The binder covers a surface of ubiquitinyl hydrolase 1 made of a hydrophobic patch, acidic side chains on either side, and a neighbouring strand. It is a 91-residue minibinder that meets this target mainly through its first helix. All structures and binding effects described here come from computation, not measurement.

Target sequence: MKLARAIHFDESDQRVYASPARTGEWCIAGGFEFSDWTEGDLTGKARQAFANGFLGLETFGRVTFVAVTVVEPAELAQLTETLAGHFVDWYGAPSQDLARPVAAEELAQMRDLCEDHAPNTLLTVARELTSAGVREMFRALDPREAGLDQFALHGSLDEDH

Starting binder: SKEKAALLYEVKMIASRASRLFQEIETAGSEEMKALLAQIQALLKEAYGLIRQIDALKDPSDQEKFDKLKAILAKKKAKMEELMAELEAMQ

Modelled complex:
């Protein structure tokens, strides 16, 4: 099974996001935050979180790049409980039991995005508001395609030392 | 309040699911599927309008109006979920 982990190539996310994700935390797309947004919401750092941000499941911060990573079934189960708890605590979900299937669906969607990619494949997201709602476009980048193999990476695509 | 937050939460999650279905169907879906999506989109706009009215209620004396708006919203959520289930079954 595969999900994706937050990766930072430099400190740009610290400047771009009000709450950046930590390197290595598990991520999902997290588009549900934006489902009631309009053009008036797209200001400052909120614009960047909307435009290009994946959602970290430890900090619930945003990150621009994630790397496809193998996940164990027990980790996935714990992430599902953590996300359901976040829905209760911050999104008004009525209970953990009612939030759990919604959280599982969000993680299943991220698994579907990652399933056809080799480990260490980079993913990005681009969002736009349309008359039909929030459109999300996901792109997979090979490290060589992004020019990353010109700059000796430490083992994996994880740049945080 | 917690109850106002729960109403918004439910609508936001429906909207998120609907947007994903719309992207899947927009390019390859039948005219029948696109018509169902248009109904869901109209219901979402109405639901967010109801959420804004509910959020504007500040006094305990507004309880009757709150209960009426909540009941209307519940009917719209149930209809959206029915249409989304129908749409998913057509895929």

Each trial alters the baseline, meaning the best design so far, and every substitution is in the binder.

## Trial 1: positions 6 and 17

The substitutions p.Ala6His and p.Arg17Lys both lie in the first helix. Ala6 only grazes target Gly92 and Pro94, while Arg17 rests against target Glu105 and forms a salt bridge with it. The variant shows a predicted gain in affinity and becomes the baseline.

His6 hydrogen-bonds to the Gly92 backbone and lies against Pro94, while Lys17 keeps the salt bridge. Histidine's longer reach may explain the gain, but neither substitution is tested alone.

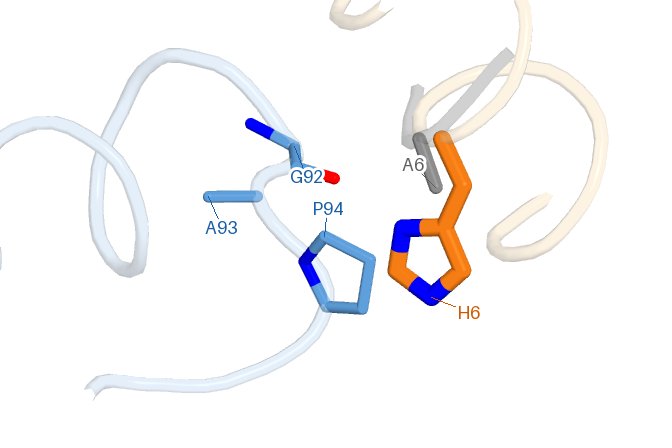
Binder p.Ala6His, with the old side chain gray, the new one orange, and target Gly92, Ala93 and Pro94 blue. Here and below, any dashes link polar atoms that lie close in one sampled model; a bond that most other predictions lack is treated as absent in the text.

## Trial 2: positions 20 and 22

Here p.Arg20Glu accompanies p.Phe22Asn. Arg20 pairs with target Glu106 and hydrogen-bonds to target Gln109, and Phe22 leans on target Ala132. Together, the substitutions are predicted to strongly disfavor complex formation.

Glu20 merely touches Gln109, and Asn22 finds no steady partner. Placing a negative charge near Glu106 is a plausible cause, although the lost aromatic contact may contribute.

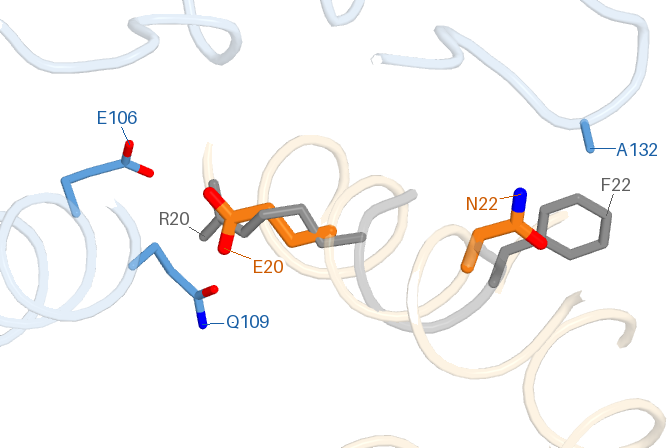
Binder p.Arg20Glu and p.Phe22Asn with target Glu106, Gln109 and Ala132.

## Trial 3: positions 12 and 20

This trial combines p.Lys12Tyr with p.Arg20His, which replaces the partner of target Glu106 and Gln109. Lys12 hydrogen-bonds to the target backbone at Phe32 and Glu33, pairs with target Asp36 and touches target Tyr91. The two substitutions greatly weaken predicted binding.

No reliable bound arrangement emerges, so new contacts cannot be read. Removing positive charges that face acidic residues is a likely cost.

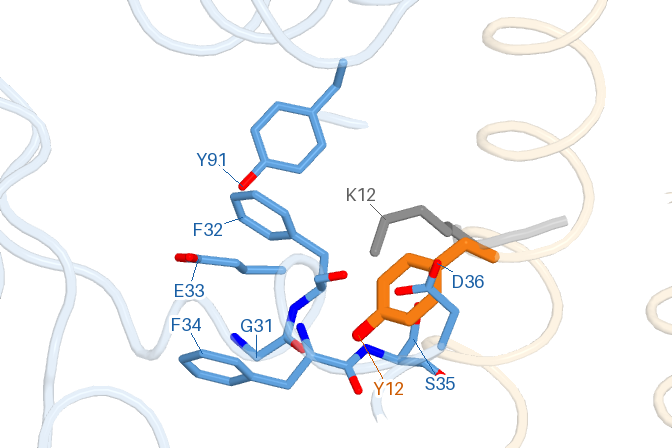
Binder p.Lys12Tyr, overlaid on the baseline's pose, with target Gly31 through Asp36 and Tyr91.

## Trial 4: position 12

The substitution p.Lys12Arg keeps the charge that faces target Asp36 and the adjoining backbone. Computed against the target, the variant loses affinity.

Arg12 retains the salt bridge but not the hydrogen bond to target Phe32, and binder Arg20 loses its bond to target Gln109. Charge alone seems insufficient: lysine's compact tip may fit here better than arginine's broad, flat one.

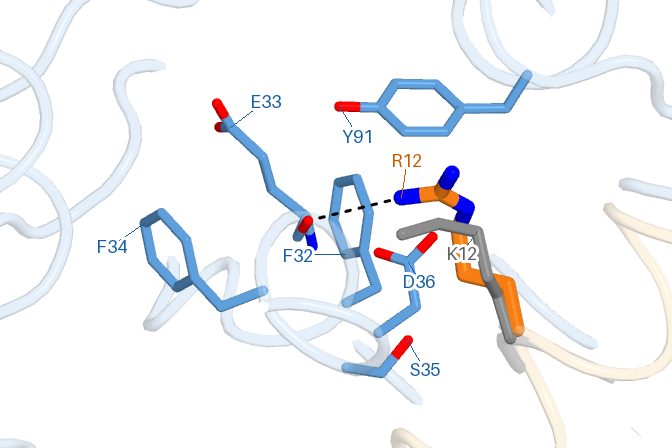
Binder p.Lys12Arg with target Phe32 through Asp36 and Tyr91.

## Trial 5: position 13

With p.Met13Phe, a ring replaces the flexible chain nestled against target Phe32, Phe87 and Val102. This is expected to leave complex formation essentially unaffected, so Met13 stays.

Phe13 keeps those contacts and adds target Tyr91. The patch appears to accept either large hydrophobic side chain.

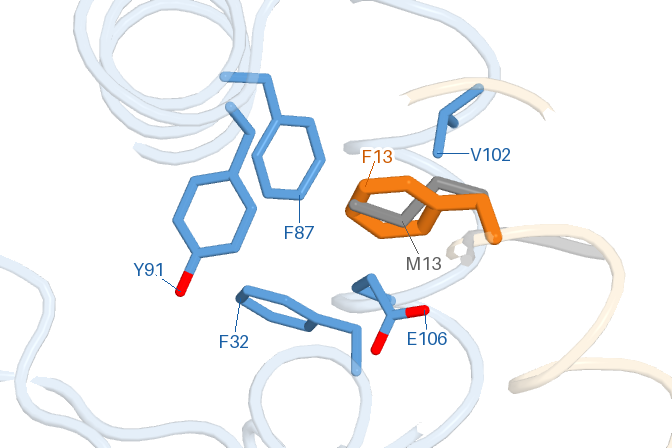
Binder p.Met13Phe among target Phe32, Phe87, Tyr91 and Val102.

## Trial 6: positions 5 and 19

Next come p.Ala5Asn and p.Ser19Tyr. Ala5 brushes target Tyr91 and Gly92, and Ser19 skims target Ala132 through Val134. The pair leaves modelled binding about as it is and is not kept.

Asn5 remains peripheral. Tyr19 hydrogen-bonds to the backbone of target Ser35 and lies along target Gly133 and Val134, but binder Phe22 leaves Ala132, perhaps offsetting those additions.

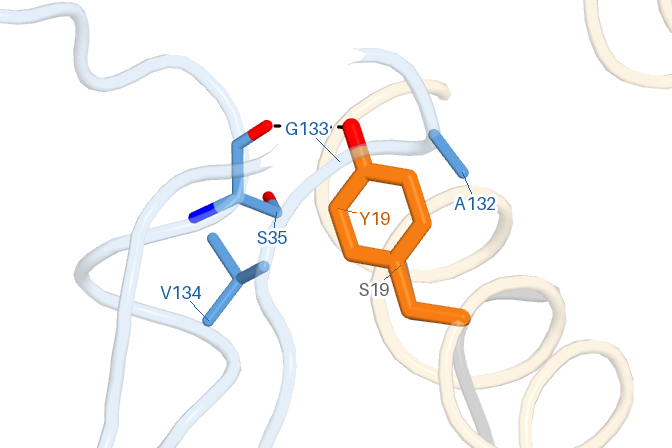
Binder p.Ser19Tyr with target Ser35, Ala132, Gly133 and Val134.

## Trial 7: positions 5 and 20

Here p.Ala5Arg adds a charge near target Tyr91 and Gly92, while p.Arg20Glu reverses the one facing target Glu106 and Gln109. The computed result is a large loss in affinity.

The binder cannot be placed with confidence. Both variants carrying Glu20 fare badly, which suggests repulsion from Glu106, although neither isolates that substitution.

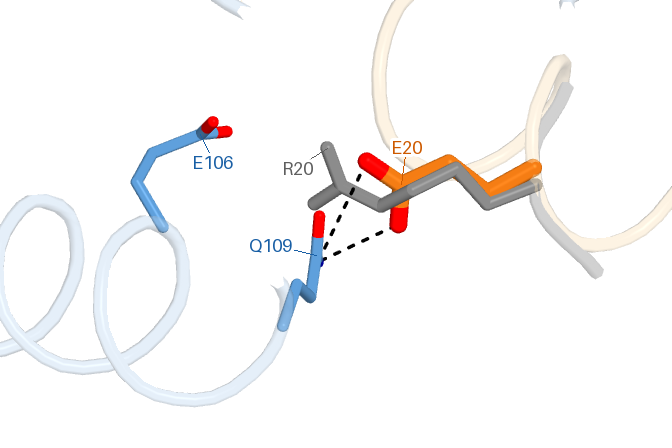
Binder p.Arg20Glu beside target Glu106 and Gln109.

## Trial 8: position 9

The substitution p.Tyr9Phe removes the hydroxyl from a ring seated against target Phe87 and Tyr91 through Pro94. It is predicted to disfavor complex formation.

Phe9 trades Pro94 for target Val102, and binder His6 loses its hydrogen bond to target Gly92. The hydroxyl may help seat the ring along this loop, even without an evident hydrogen bond of its own.

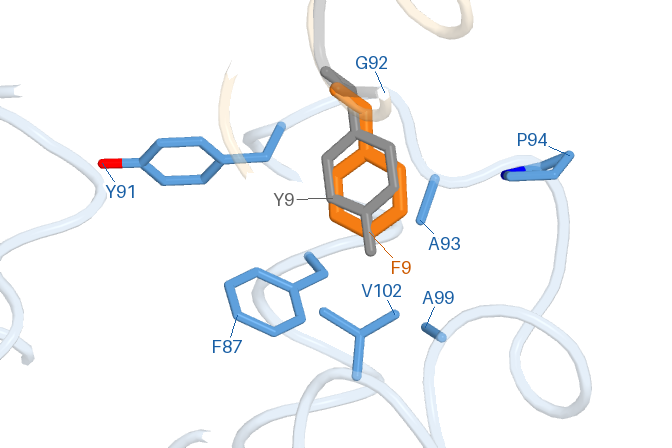
Binder p.Tyr9Phe with target Phe87, Tyr91 through Pro94, and Val102.

## Trial 9: position 9

With p.Tyr9Val, a short, branched side chain replaces the same ring beside target Phe87 and Tyr91 through Pro94. This sharply weakens modelled binding.

The bound arrangement is uncertain. Valine is probably too small to cover the patch, and it also tends to suit helices poorly.

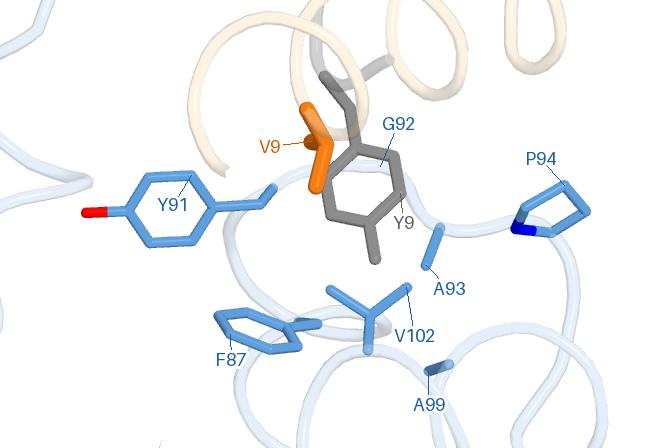
Binder p.Tyr9Val with target Phe87, Tyr91 through Pro94, and Val102.

## Trial 10: position 16

The substitution p.Ser16Asn lengthens a small polar residue that touches target Phe32. The variant gains predicted affinity, so Asn16 joins His6 and Lys17 in the baseline.

Asn16 still touches Phe32 and now hydrogen-bonds to its backbone and to target Glu106. The amide probably links polar groups that serine is too short to span. Binder Tyr48, in the second helix, also regains a bond to the backbone of target Ser35.

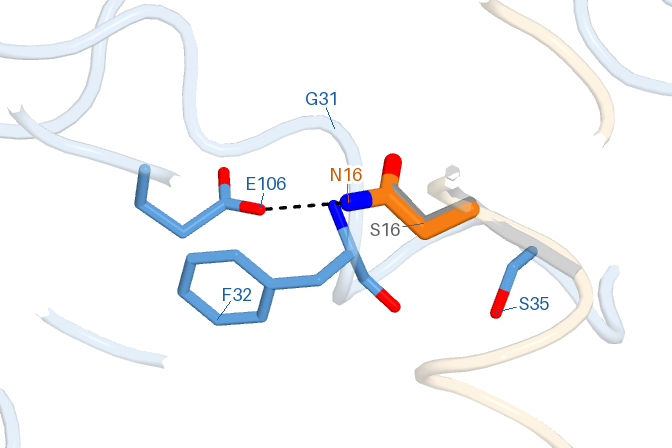
Binder p.Ser16Asn with target Gly31, Phe32, Ser35 and Glu106.

## Trial 11: positions 8 and 20

This trial pairs p.Leu8Tyr with p.Arg20Lys. Leu8 scarcely reaches target Asp36, while Arg20 engages target Glu106 and Gln109. Complex formation is expected to stay much the same, and the baseline stands.

Tyr8 hydrogen-bonds to Asp36, and Lys20 reproduces arginine's contacts. Position 20 seems to accept either long, positive side chain, though opposing effects of the two substitutions could cancel.

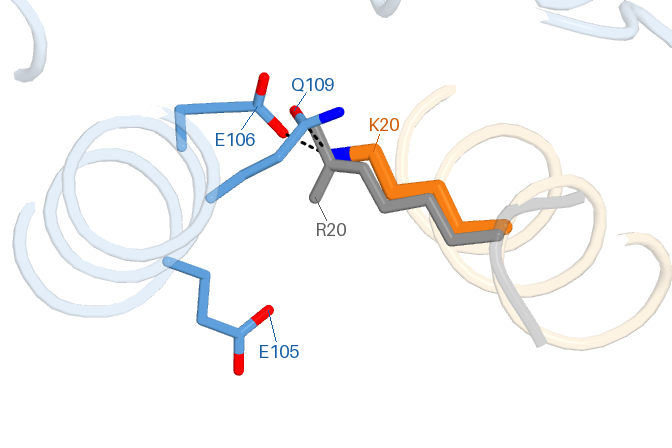
Binder p.Arg20Lys with target Glu105, Glu106 and Gln109.

## Trial 12: position 12

The substitution p.Lys12Asn shortens and neutralizes the side chain that reaches target Phe32, Glu33 and Asp36. Predicted binding becomes far weaker.

No dependable placement is found. Asparagine cannot form the salt bridge and probably falls short of the target backbone.

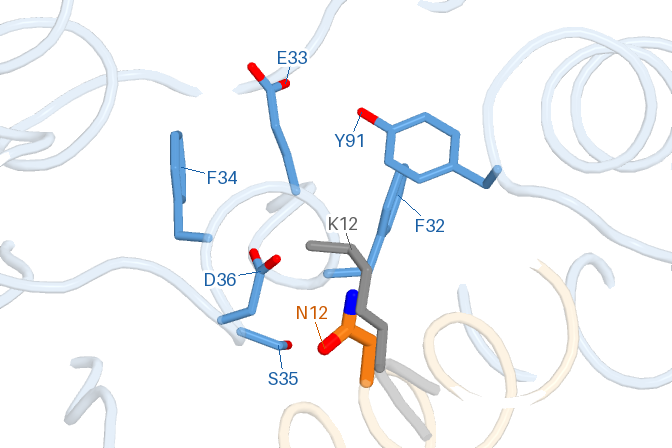
Binder p.Lys12Asn with target Phe32 through Asp36 and Tyr91.

## Trial 13: position 17

Here p.Lys17His replaces the salt-bridge partner of target Glu105. The variant shows no appreciable change in computed affinity, and Lys17 stays.

His17 makes no lasting contact with the target. This salt bridge therefore seems to contribute little, as often happens when water competes for the charges.

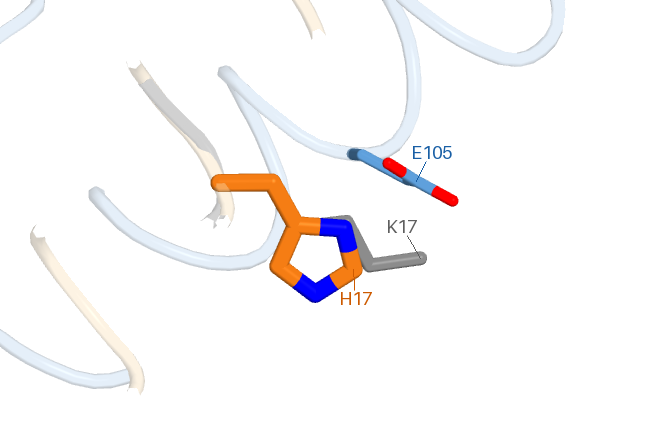
Binder p.Lys17His beside target Glu105.

## Trial 14: positions 9 and 12

Now p.Tyr9Leu joins p.Lys12Arg, changing both the ring against target Phe87 and Tyr91 through Pro94 and the lysine paired with target Asp36. The combination is predicted to strongly disfavor complex formation.

Leu9 touches only target Tyr91 and Ala93. Arg12 keeps the salt bridge and the bonds to the target backbone but leaves Tyr91. Thinner hydrophobic coverage probably adds to the cost that arginine shows alone.

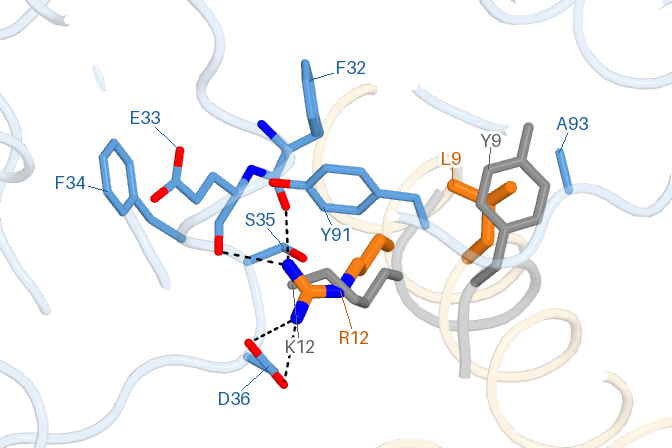
Binder p.Tyr9Leu and p.Lys12Arg with target Phe32 through Asp36, Tyr91 and Ala93.

## Trial 15: position 5

The substitution p.Ala5Gly removes a methyl group at the fringe of target Tyr91 and Gly92. It leaves predicted binding roughly as it is and is not adopted.

Gly5 makes the same glancing contacts, suggesting that this position matters little to the interface.

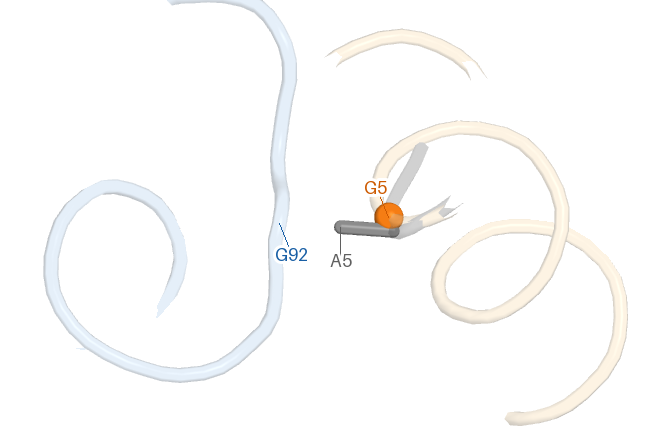
Binder p.Ala5Gly near target Gly92.

## Trial 16: position 8

With p.Leu8His, a polar ring replaces the leucine that grazes target Asp36. The variant shows a computed gain in affinity and becomes the baseline.

His8 itself has no stable target partner. Binder Ala15 settles against target Ser35, while binder Lys12 shifts its packing from Asp36 to target Glu33 and loses its bond to target Phe32. These contacts do not clearly explain the gain.

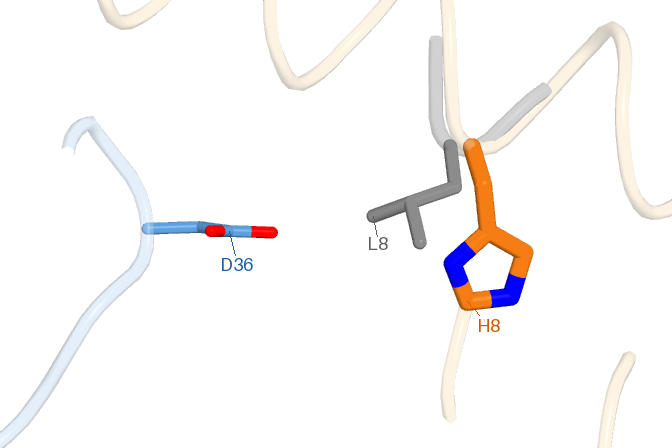
Binder p.Leu8His near target Asp36.

## The resulting design

The best design carries p.Ala6His, p.Leu8His, p.Ser16Asn and p.Arg17Lys. Its interface is confidently modelled, and its predicted binding is far better than the starting binder's.

Final binder: SKEKAHLHYEVKMIANKASRLFQEIETAGSEEMKALLAQIQALLKEAYGLIRQIDALKDPSDQEKFDKLKAILAKKKAKMEELMAELEAMQ

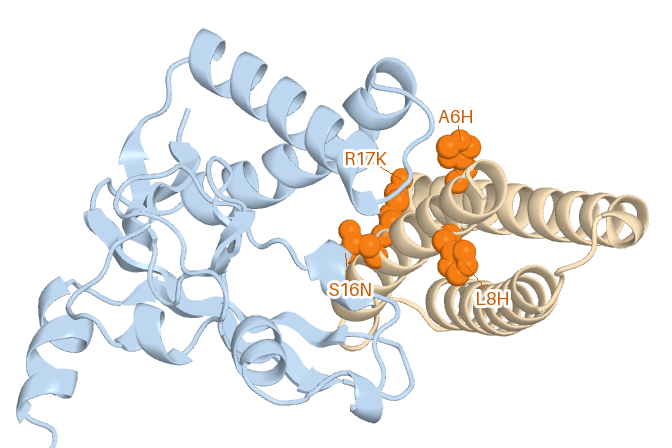
The whole final complex, with the target pale blue, the binder pale orange and the substituted side chains as orange spheres.

The predictions favor a binder helix with Tyr9 and a large hydrophobic residue at position 13, methionine or phenylalanine, covering the patch around target Phe87. Beside this core, they favor Lys12 facing target Asp36 and the nearby backbone, Asn16 linking target Phe32 and Glu106, and arginine or perhaps lysine at position 20 facing target Glu106 and Gln109.

At the binder's edges, His8 is favored for unclear reasons, and His6 is supported only in combination with Lys17. Positions 5 and 17 appear tolerant. The predictions argue against replacing Lys12, even with arginine, against trimming Tyr9 and, on evidence from paired substitutions, against giving up the positive charge at position 20.